# Side-chain changes at a nanobody interface with a DUF4488 protein

A tryptophan on one strand of the DUF4488 domain-containing protein from Parabacteroides marked the site examined here. It formed an aromatic patch with a nearby phenylalanine, bordered by loops carrying charged and polar residues.

Target sequence: MKTILLLPVLSLWLLLATQAHAQVYHLHLSDNTCRITECVDTPQGVKPLGQTWKGNTFHDRFTLDFDRAIFTWEKEGKETYANKIINHTAKYAHHSFSTEQITANLTINSHRAVLQLIHFQNGQWIQVTYFCEIGN

Starting nanobody: EVQLVESGGGLVQPGGSLRLSCAASGYTSGINIMGWYRQAPGKGREFVAAIFRSGSTQYADSVKGRFTISRDNSKNTVYLQMNSLRAEDTAVYYCAANTNYNNPRRYWGQGTQVTVSS

In silico complex, binder last:
């Protein structure tokens, strides 16, 4: 019976293992700025231009719930966008994912993260980069 | 590759209506956004409306309440119902499709002329 150990024990171990790999990130900004880059259409796809500038933020917070596949974006404590996460892949500390309106890259370094969003707004793609801290 | 073919353009009087269609073909499984843009003579191409795979929509302020974008349930065809047409709506209307959620790419149709004139 060792190979078929009682389902509660094996299920608990599997649940603990999956919880140890559970990936919910709560991000908040390190400061009140972001970097904005214009995008252009090319034959190879939508590409950011090289020139960037500082943008203003509104105490943005992001919840990246890869377990439930939910992306949440709050400004001034109000949820302004929430949508299903699709096409999520992870390699080391790098996550690529999308929603219907957003293509995103998340790079994690210790308790800090860089969240880069390319989002579709009123017919245009805009890249915005957020320098975040990972919270609880 | 994705190919887009617009239809339904024409001449219409002010206050009238037209319905544009855009059929997508080719490698269509990755299309997540379809939409309409327009270009009047001597002007840049401007956004009109978009519909997402979910059915969510976005509209330019200049067409809200007058234009409706919709999608055929059999997929890969979108429509633009244009009501209460004005002379300023005269333009070539282009269908666009966006693919590849993680590496977005946009495809364009050939355009269809809409002329609003008495």
């Amino acid at each position: 019976m060792k190979t078929i150990l009682l389902l509660p024990v094996l299920s608990l171990w599997l649940l603990l293992a999956t919880q140890a790999h559970a990936q919910v990130y709560h991000l908040h900004l390190s400061d009140n700025t972001c970097r904005i880059t214009e995008c252009v259409d090319t034959p190879q796809g939508v590409k950011p231009l090289g020139q960037t500038w500082k943008g203003n933020t509104f105490h943005d917070r992001f919840t990246l719930d890869f377990d439930r596949a939910i992306f949440t974006w709050e400004k001034e404590g109000k949820e302004t966008y929430a949508n299903k996460i699709i096409n999520h892949t992870a390699k080391y500390a790098h996550h690529s994912f999308s929603t219907e309106q957003i293509t995103a890259n998340l790079t994690i370094n210790s308790h800090r993260a860089v969240l880069q969003l390319i989002h579709f707004q009123n017919g245009q793609w805009i890249q915005v980069t957020y320098f975040c801290e990972i919270g609880n | 590759e994705v190919q887009l073919v617009e239809s339904g353009g024409g001449l219409v009087q002010p206050g009238g209506s037209l319905r544009l269609s855009c059929a997508a073909s080719g490698y269509t499984s990755g299309i997540n956004i379809m939409g309409w843009y327009r270009q009047a003579p001597g002007k840049g191409r401007e956004f009109v409306a978009a519909i997402f795979r979910s059915g969510s929509t976005q509209y330019a302020d200049s067409v809200k309440g007058r234009f409706t974008i919709s999608r055929d349930n059999s997929k890969n065809t979108v429509y633009l119902q244009m009501n209460s047409l004005r002379a300023e709506d005269t333009a070539v209307y282009y269908c666009a499709a966006n693919t590849n959620y993680n590496n977005p790419r946009r495809y364009w149709g050939q355009g269809t002329q809409v002329t609003v004139s008495s």

Residues were numbered sequentially along each chain, without an antibody numbering scheme. At the start, the tryptophan, target W125, met binder I33 from CDR1 and N98 and P104 from CDR3, while CDR2 lay against target E100 and F120. Each trial mutated the best design so far, called the template. All structures and changes in binding came from computation, and none was measured.

## 1. Q58I+Y101Q+R105I

With Q58I in CDR2 and Y101Q+R105I in CDR3, predicted affinity decreased sharply, and the starting design remained the template. Binder Q58 had hydrogen-bonded to the backbone of target N122, Y101 had packed against target I86 and S98, and R105 had rested on target G45. The mutant could not be placed reliably on the target, so its contacts were unknown, and no single mutation could be blamed.

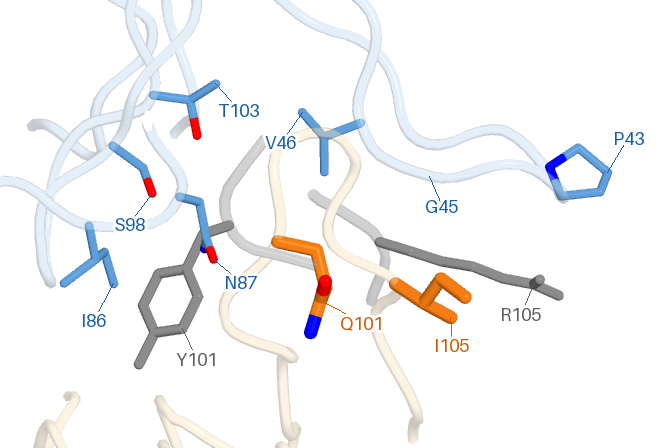
Y101Q+R105I near target G45, I86 and S98, with old side chains in gray, new ones in orange and target residues in blue. The close-ups each come from a single predicted structure, whose polar contacts are dashed; some don't hold up in repeat predictions, and the text doesn't count them.

## 2. N102T+N103A+R106S

The CDR3 mutations N102T+N103A+R106S left predicted affinity about the same and were not kept. Binder position 102 lost its hydrogen bonds to target N87 and S98, while position 103 remained peripheral. S106 hydrogen-bonded to target D41, where arginine had formed a salt bridge. A new bond from binder N100 to the backbone of target E100 may have offset some of the losses.

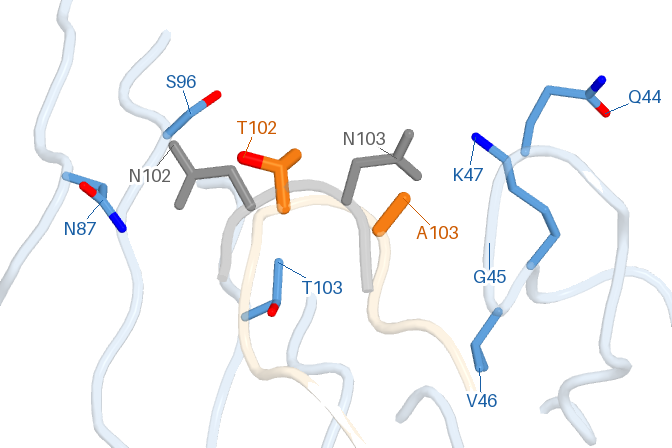
N102T+N103A beside target Q44 to K47, N87 and T103.

## 3. N98H

N98H, in CDR3, was expected to give a stronger binder and entered the template. The asparagine had packed against target W125 and hydrogen-bonded to it, whereas histidine lay against both target F120 and W125. A flat ring probably covered this aromatic pair better than a small amide. Elsewhere, binder N103 gained a hydrogen bond to target K47, although some CDR3 packing was lost.

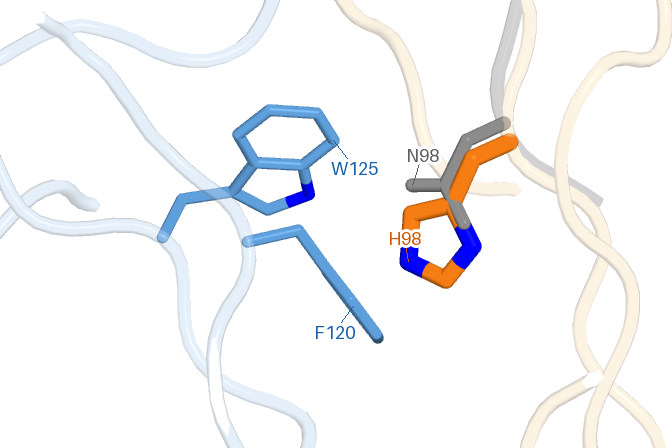
N98H with target F120 and W125.

## 4. N102R

The predicted effect of N102R in CDR3 was neutral, and the template stood. Arginine exchanged the asparagine's hydrogen bonds to target S98 and the N87 backbone for a bond to target T89. Together with trial 2, this suggested that the original bonds were replaceable.

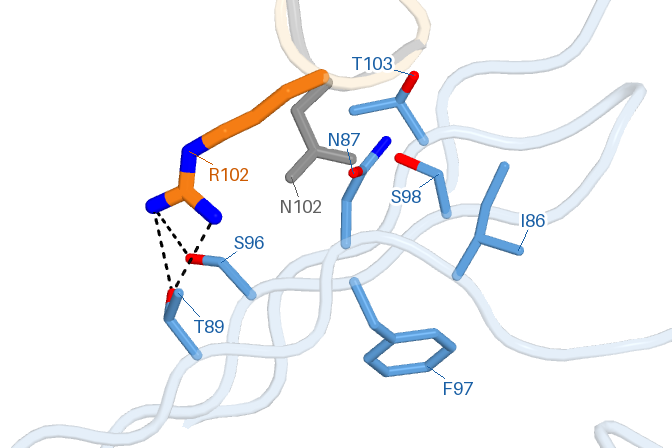
N102R near target N87, T89 and S98.

## 5. N100V

The modelled interaction became stronger with N100V, and this CDR3 mutation was carried forward. The asparagine had made no lasting contact. Valine packed against target E100, Q101, I102 and W125, and its backbone hydrogen-bonded to target T103. Binder P104 also gained packing against target T103 and I118. A compact nonpolar side chain plausibly helped seat the loop beside the tryptophan, despite some lost contacts at binder Q58 and Y101.

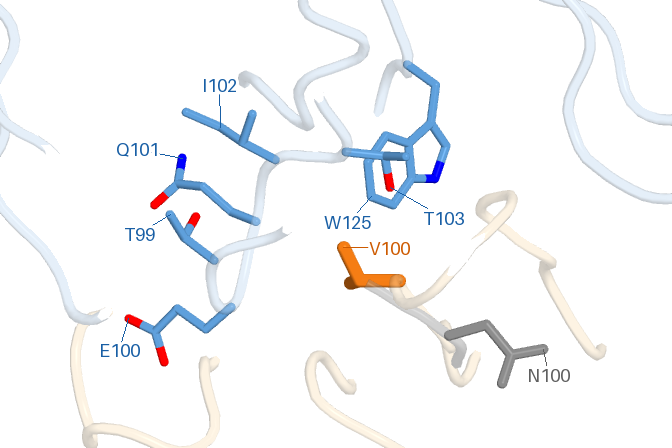
N100V among target E100 to T103 and W125, with the old binder superimposed on the new pose.

## 6. I33P+Y101W+N103L

I33P+Y101W+N103L, spanning CDR1 and CDR3, was expected to yield a weaker binder and was set aside. P33 kept contact with target F120 and W125 but lost Q101, W101 retained only target N87, and L103 gained packing against target G45 and K47. Binder F52 and S54 lost interactions with target E100. The losses apparently outweighed the gains, but the share of each mutation could not be separated.

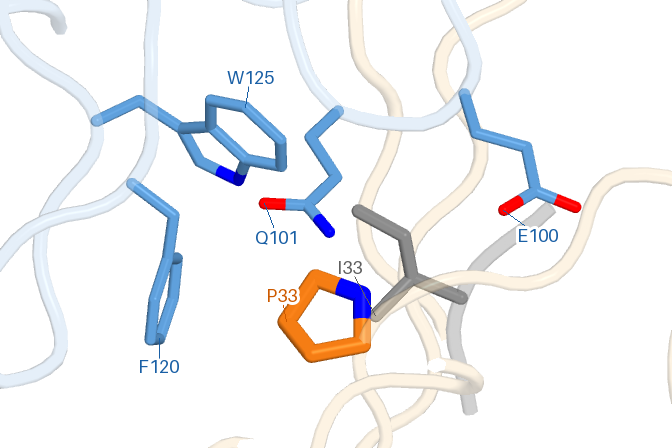
I33P with target Q101, F120 and W125.

## 7. Y101F

Predicted affinity was essentially unchanged by Y101F, so the template kept its CDR3 tyrosine. Phenylalanine met the same target residues, I86, N87 and S98, which suggested that the tyrosine hydroxyl contributed little.

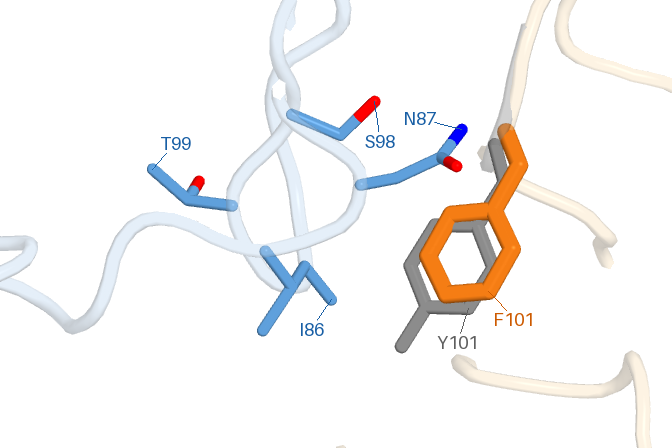
Y101F beside target I86, N87 and S98.

## 8. R53V

R53V, in CDR2, made no appreciable difference to the modelled interaction and was not adopted. Arginine and valine each only grazed target E100, so no steady salt bridge was given up with the positive charge. Binder Y101 lost its packing against target I86 without evident cost.

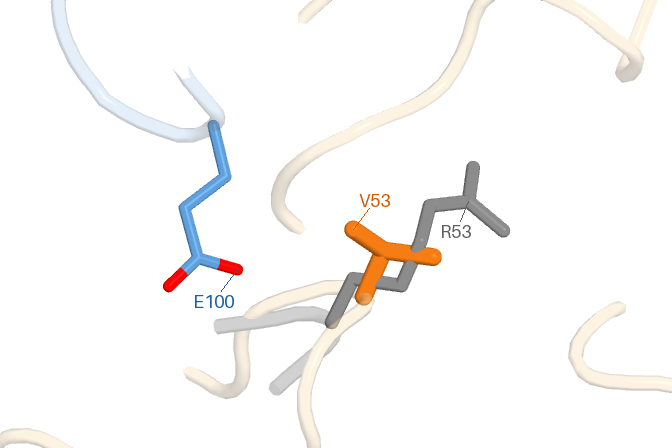
R53V next to target E100.

## 9. N32E+R53S+N103T

Predicted affinity increased with N32E+R53S+N103T, one mutation in each CDR, and this design became the template. Binder E32 kept the contact with target E100 and also reached target I86. S53 formed a backbone hydrogen bond to target E100. Binder T103 packed along target G45, V46 and K47, where asparagine had only brushed K47. Any of these closer fits could have contributed, since none of the mutations was tested alone.

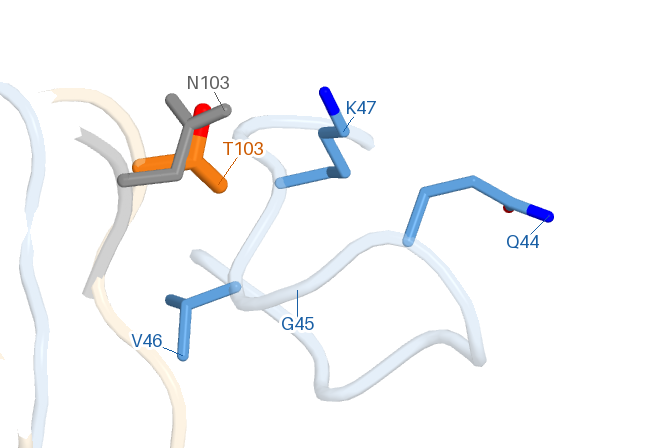
N103T alongside the target loop from Q44 to K47.

## 10. T103Y

The binder's CDR3 mutation T103Y had a neutral predicted effect, and threonine was retained. Tyrosine gave up target V46 and K47, packed against target Q44 and G45, and hydrogen-bonded to the Q44 backbone. It appeared to trade one hold on this loop for another of similar value.

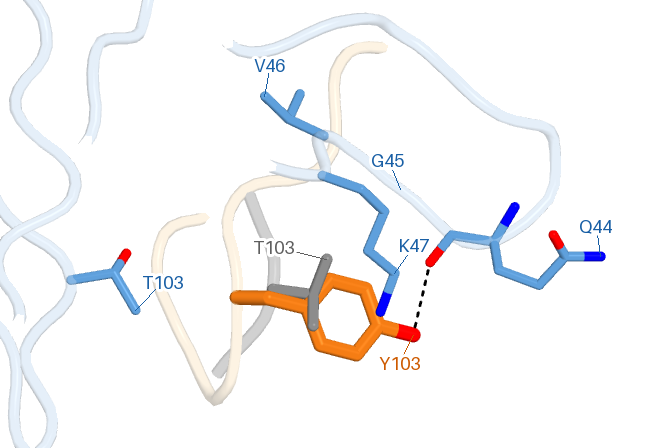
T103Y near target Q44, G45, V46 and K47.

## 11. I33P

On its own, I33P in CDR1 made the modelled interaction much weaker and was discarded. Proline still met target F120 and W125, as isoleucine had, so its own contacts did not explain the decline. Binder E32 lost target I86, and binder T103 lost target V46. Proline restricts the backbone and lacks an amide hydrogen, so it may have strained CDR1, which would also fit the milder decline in trial 6.

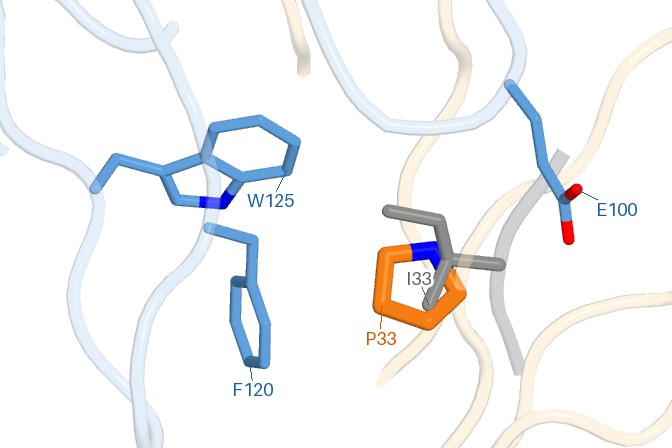
I33P beside target E100, F120 and W125.

## 12. H98M

The CDR3 mutant H98M was expected to bind about as well as the template, which stayed in place. Methionine packed against target F120 and W125 but lacked the hydrogen bond that histidine made to W125 in this template. Across asparagine, histidine and methionine, reaching both aromatic rings seemed to matter more than hydrogen bonding or having a ring.

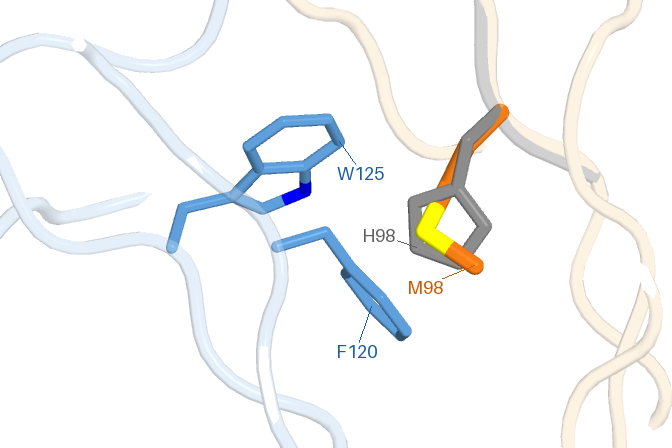
H98M with target F120 and W125.

## 13. P104E

The predicted effect of P104E in CDR3 was strongly negative, and proline stayed. Glutamate preserved the backbone hydrogen bond and packing with target V46 but lost target T103, I118 and W125. Binder H98 also lost its packing against W125. A flexible, charged side chain was probably a poor match for this largely nonpolar surface.

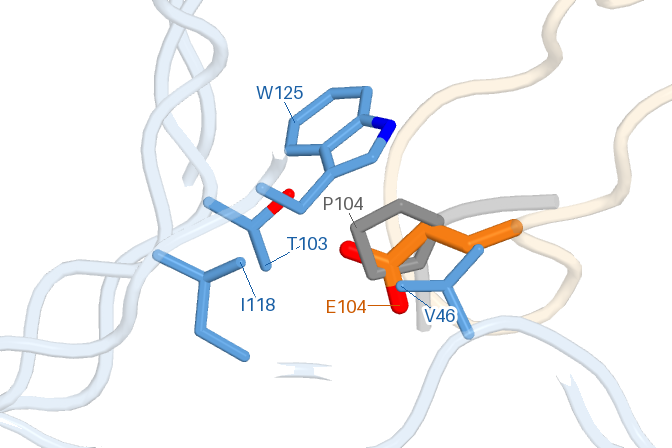
P104E among target V46, T103, I118 and W125.

## 14. E32N+S53R+Y101R

Predicted affinity decreased with E32N+S53R+Y101R, which paired two reversions with a CDR3 mutation, and the template was unchanged. Binder N32 no longer reached target I86, and R53 lost the backbone hydrogen bond to target E100. R101 packed against target N87, as tyrosine had. The result was consistent with a benefit from E32 or S53, although the arginine at 101 might also have been costly.

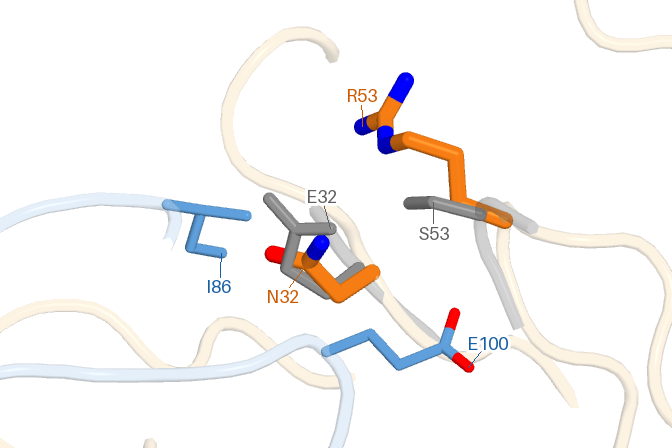
E32N+S53R with target I86 and E100.

## 15. Y59S

The modelled interaction held steady with Y59S in CDR2, which was not carried forward. Tyrosine had only skimmed target N122, and serine made no persistent contact, as suited a peripheral position. Binder T103 lost packing against target V46 and K47 without an evident penalty.

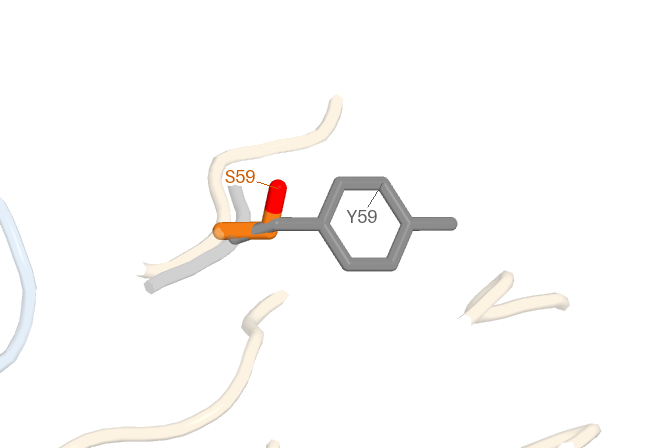
Y59S, with no target residue near enough to be drawn.

## 16. I33W

I33W in CDR1 was expected to give a far weaker binder and was rejected. Isoleucine had fitted against target F120 and W125, whereas no dependable arrangement of the complex emerged with tryptophan. The indole may have been too bulky for the space, though there were no new contacts to confirm this.

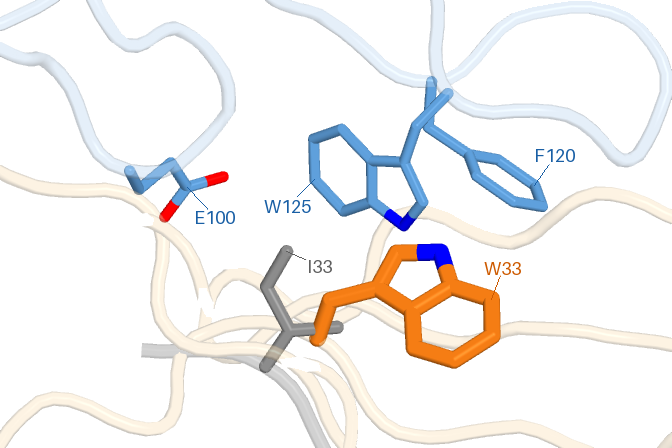
I33W near target E100, F120 and W125.

## 17. F52E

F52E, in CDR2, caused a large decrease in predicted affinity, so phenylalanine remained. Its ring had packed against target E100, Q101 and F120, while glutamate scarcely reached Q101. Binder S54 also lost its hydrogen bonds to target E100. Lost aromatic packing and repulsion from that acidic residue were both plausible causes.

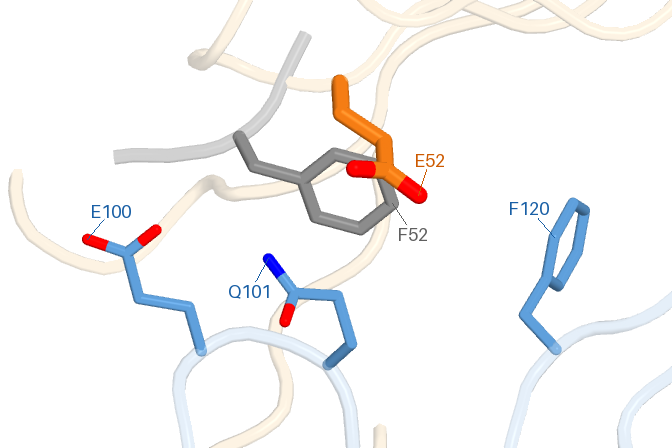
F52E with target E100, Q101 and F120.

## 18. E32A+P104R+R106Y

The modelled interaction became far weaker with E32A in CDR1 and P104R+R106Y in CDR3, and none was kept. A32 lost target I86. R104 retained proline's partners and even added hydrogen bonds. Y106 packed against target V46 and W125 but forfeited the salt bridge to target D41 and the bond to the G123 backbone, and binder H98 lost its hold on W125. Burying a charge at 104 may have been costly, as in trial 13, but the three effects could not be separated.

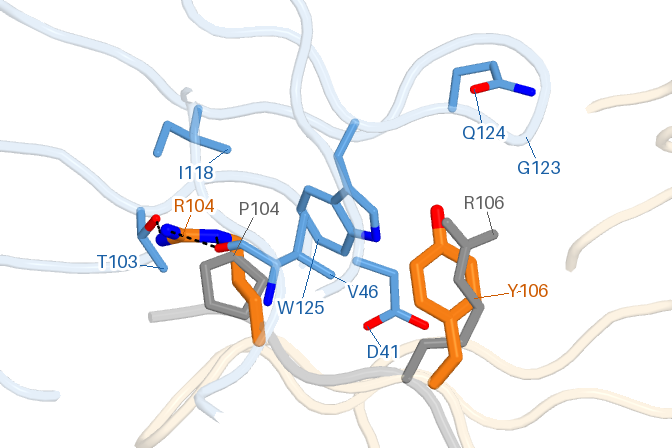
P104R+R106Y among target D41, V46, I118, G123 and W125.

## The final design and what the predictions favored

The best design was the one from trial 9. It carried N32E+R53S+N98H+N100V+N103T and was expected to be a much stronger binder than the starting nanobody.

Final sequence: EVQLVESGGGLVQPGGSLRLSCAASGYTSGIEIMGWYRQAPGKGREFVAAIFSSGSTQYADSVKGRFTISRDNSKNTVYLQMNSLRAEDTAVYYCAAHTVYNTPRRYWGQGTQVTVSS

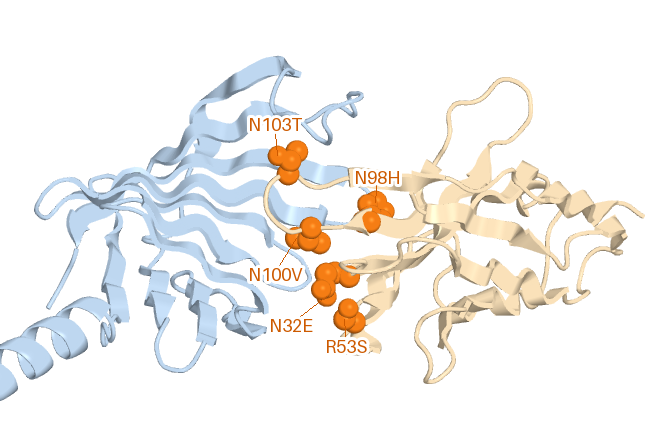
The whole final complex, with the target in pale blue, the binder in pale orange and the side chains that differ from the start as orange spheres.

The predictions favored close, largely nonpolar packing around target F120 and W125. On the binder, this meant isoleucine at 33, phenylalanine at 52, histidine or methionine spanning both rings at 98, a compact valine at 100, and proline at 104, which also met target V46 and I118.

Around that core, binder E32, S53 and T103 were favored as a group, reaching target I86, E100 and the loop from G45 to K47. Binder S54 bonded to target E100, and framework Y37 and F47 rested on target G123, but these were never varied. Binder R106 paired with target D41, although serine was tolerated there in one combination. Binder positions 53, 59, 101, 102 and 103 each accepted a single substitution with little predicted change.

The predictions argued most strongly against proline or tryptophan at binder position 33, an acidic side chain at 52, and a charged replacement for the proline at 104.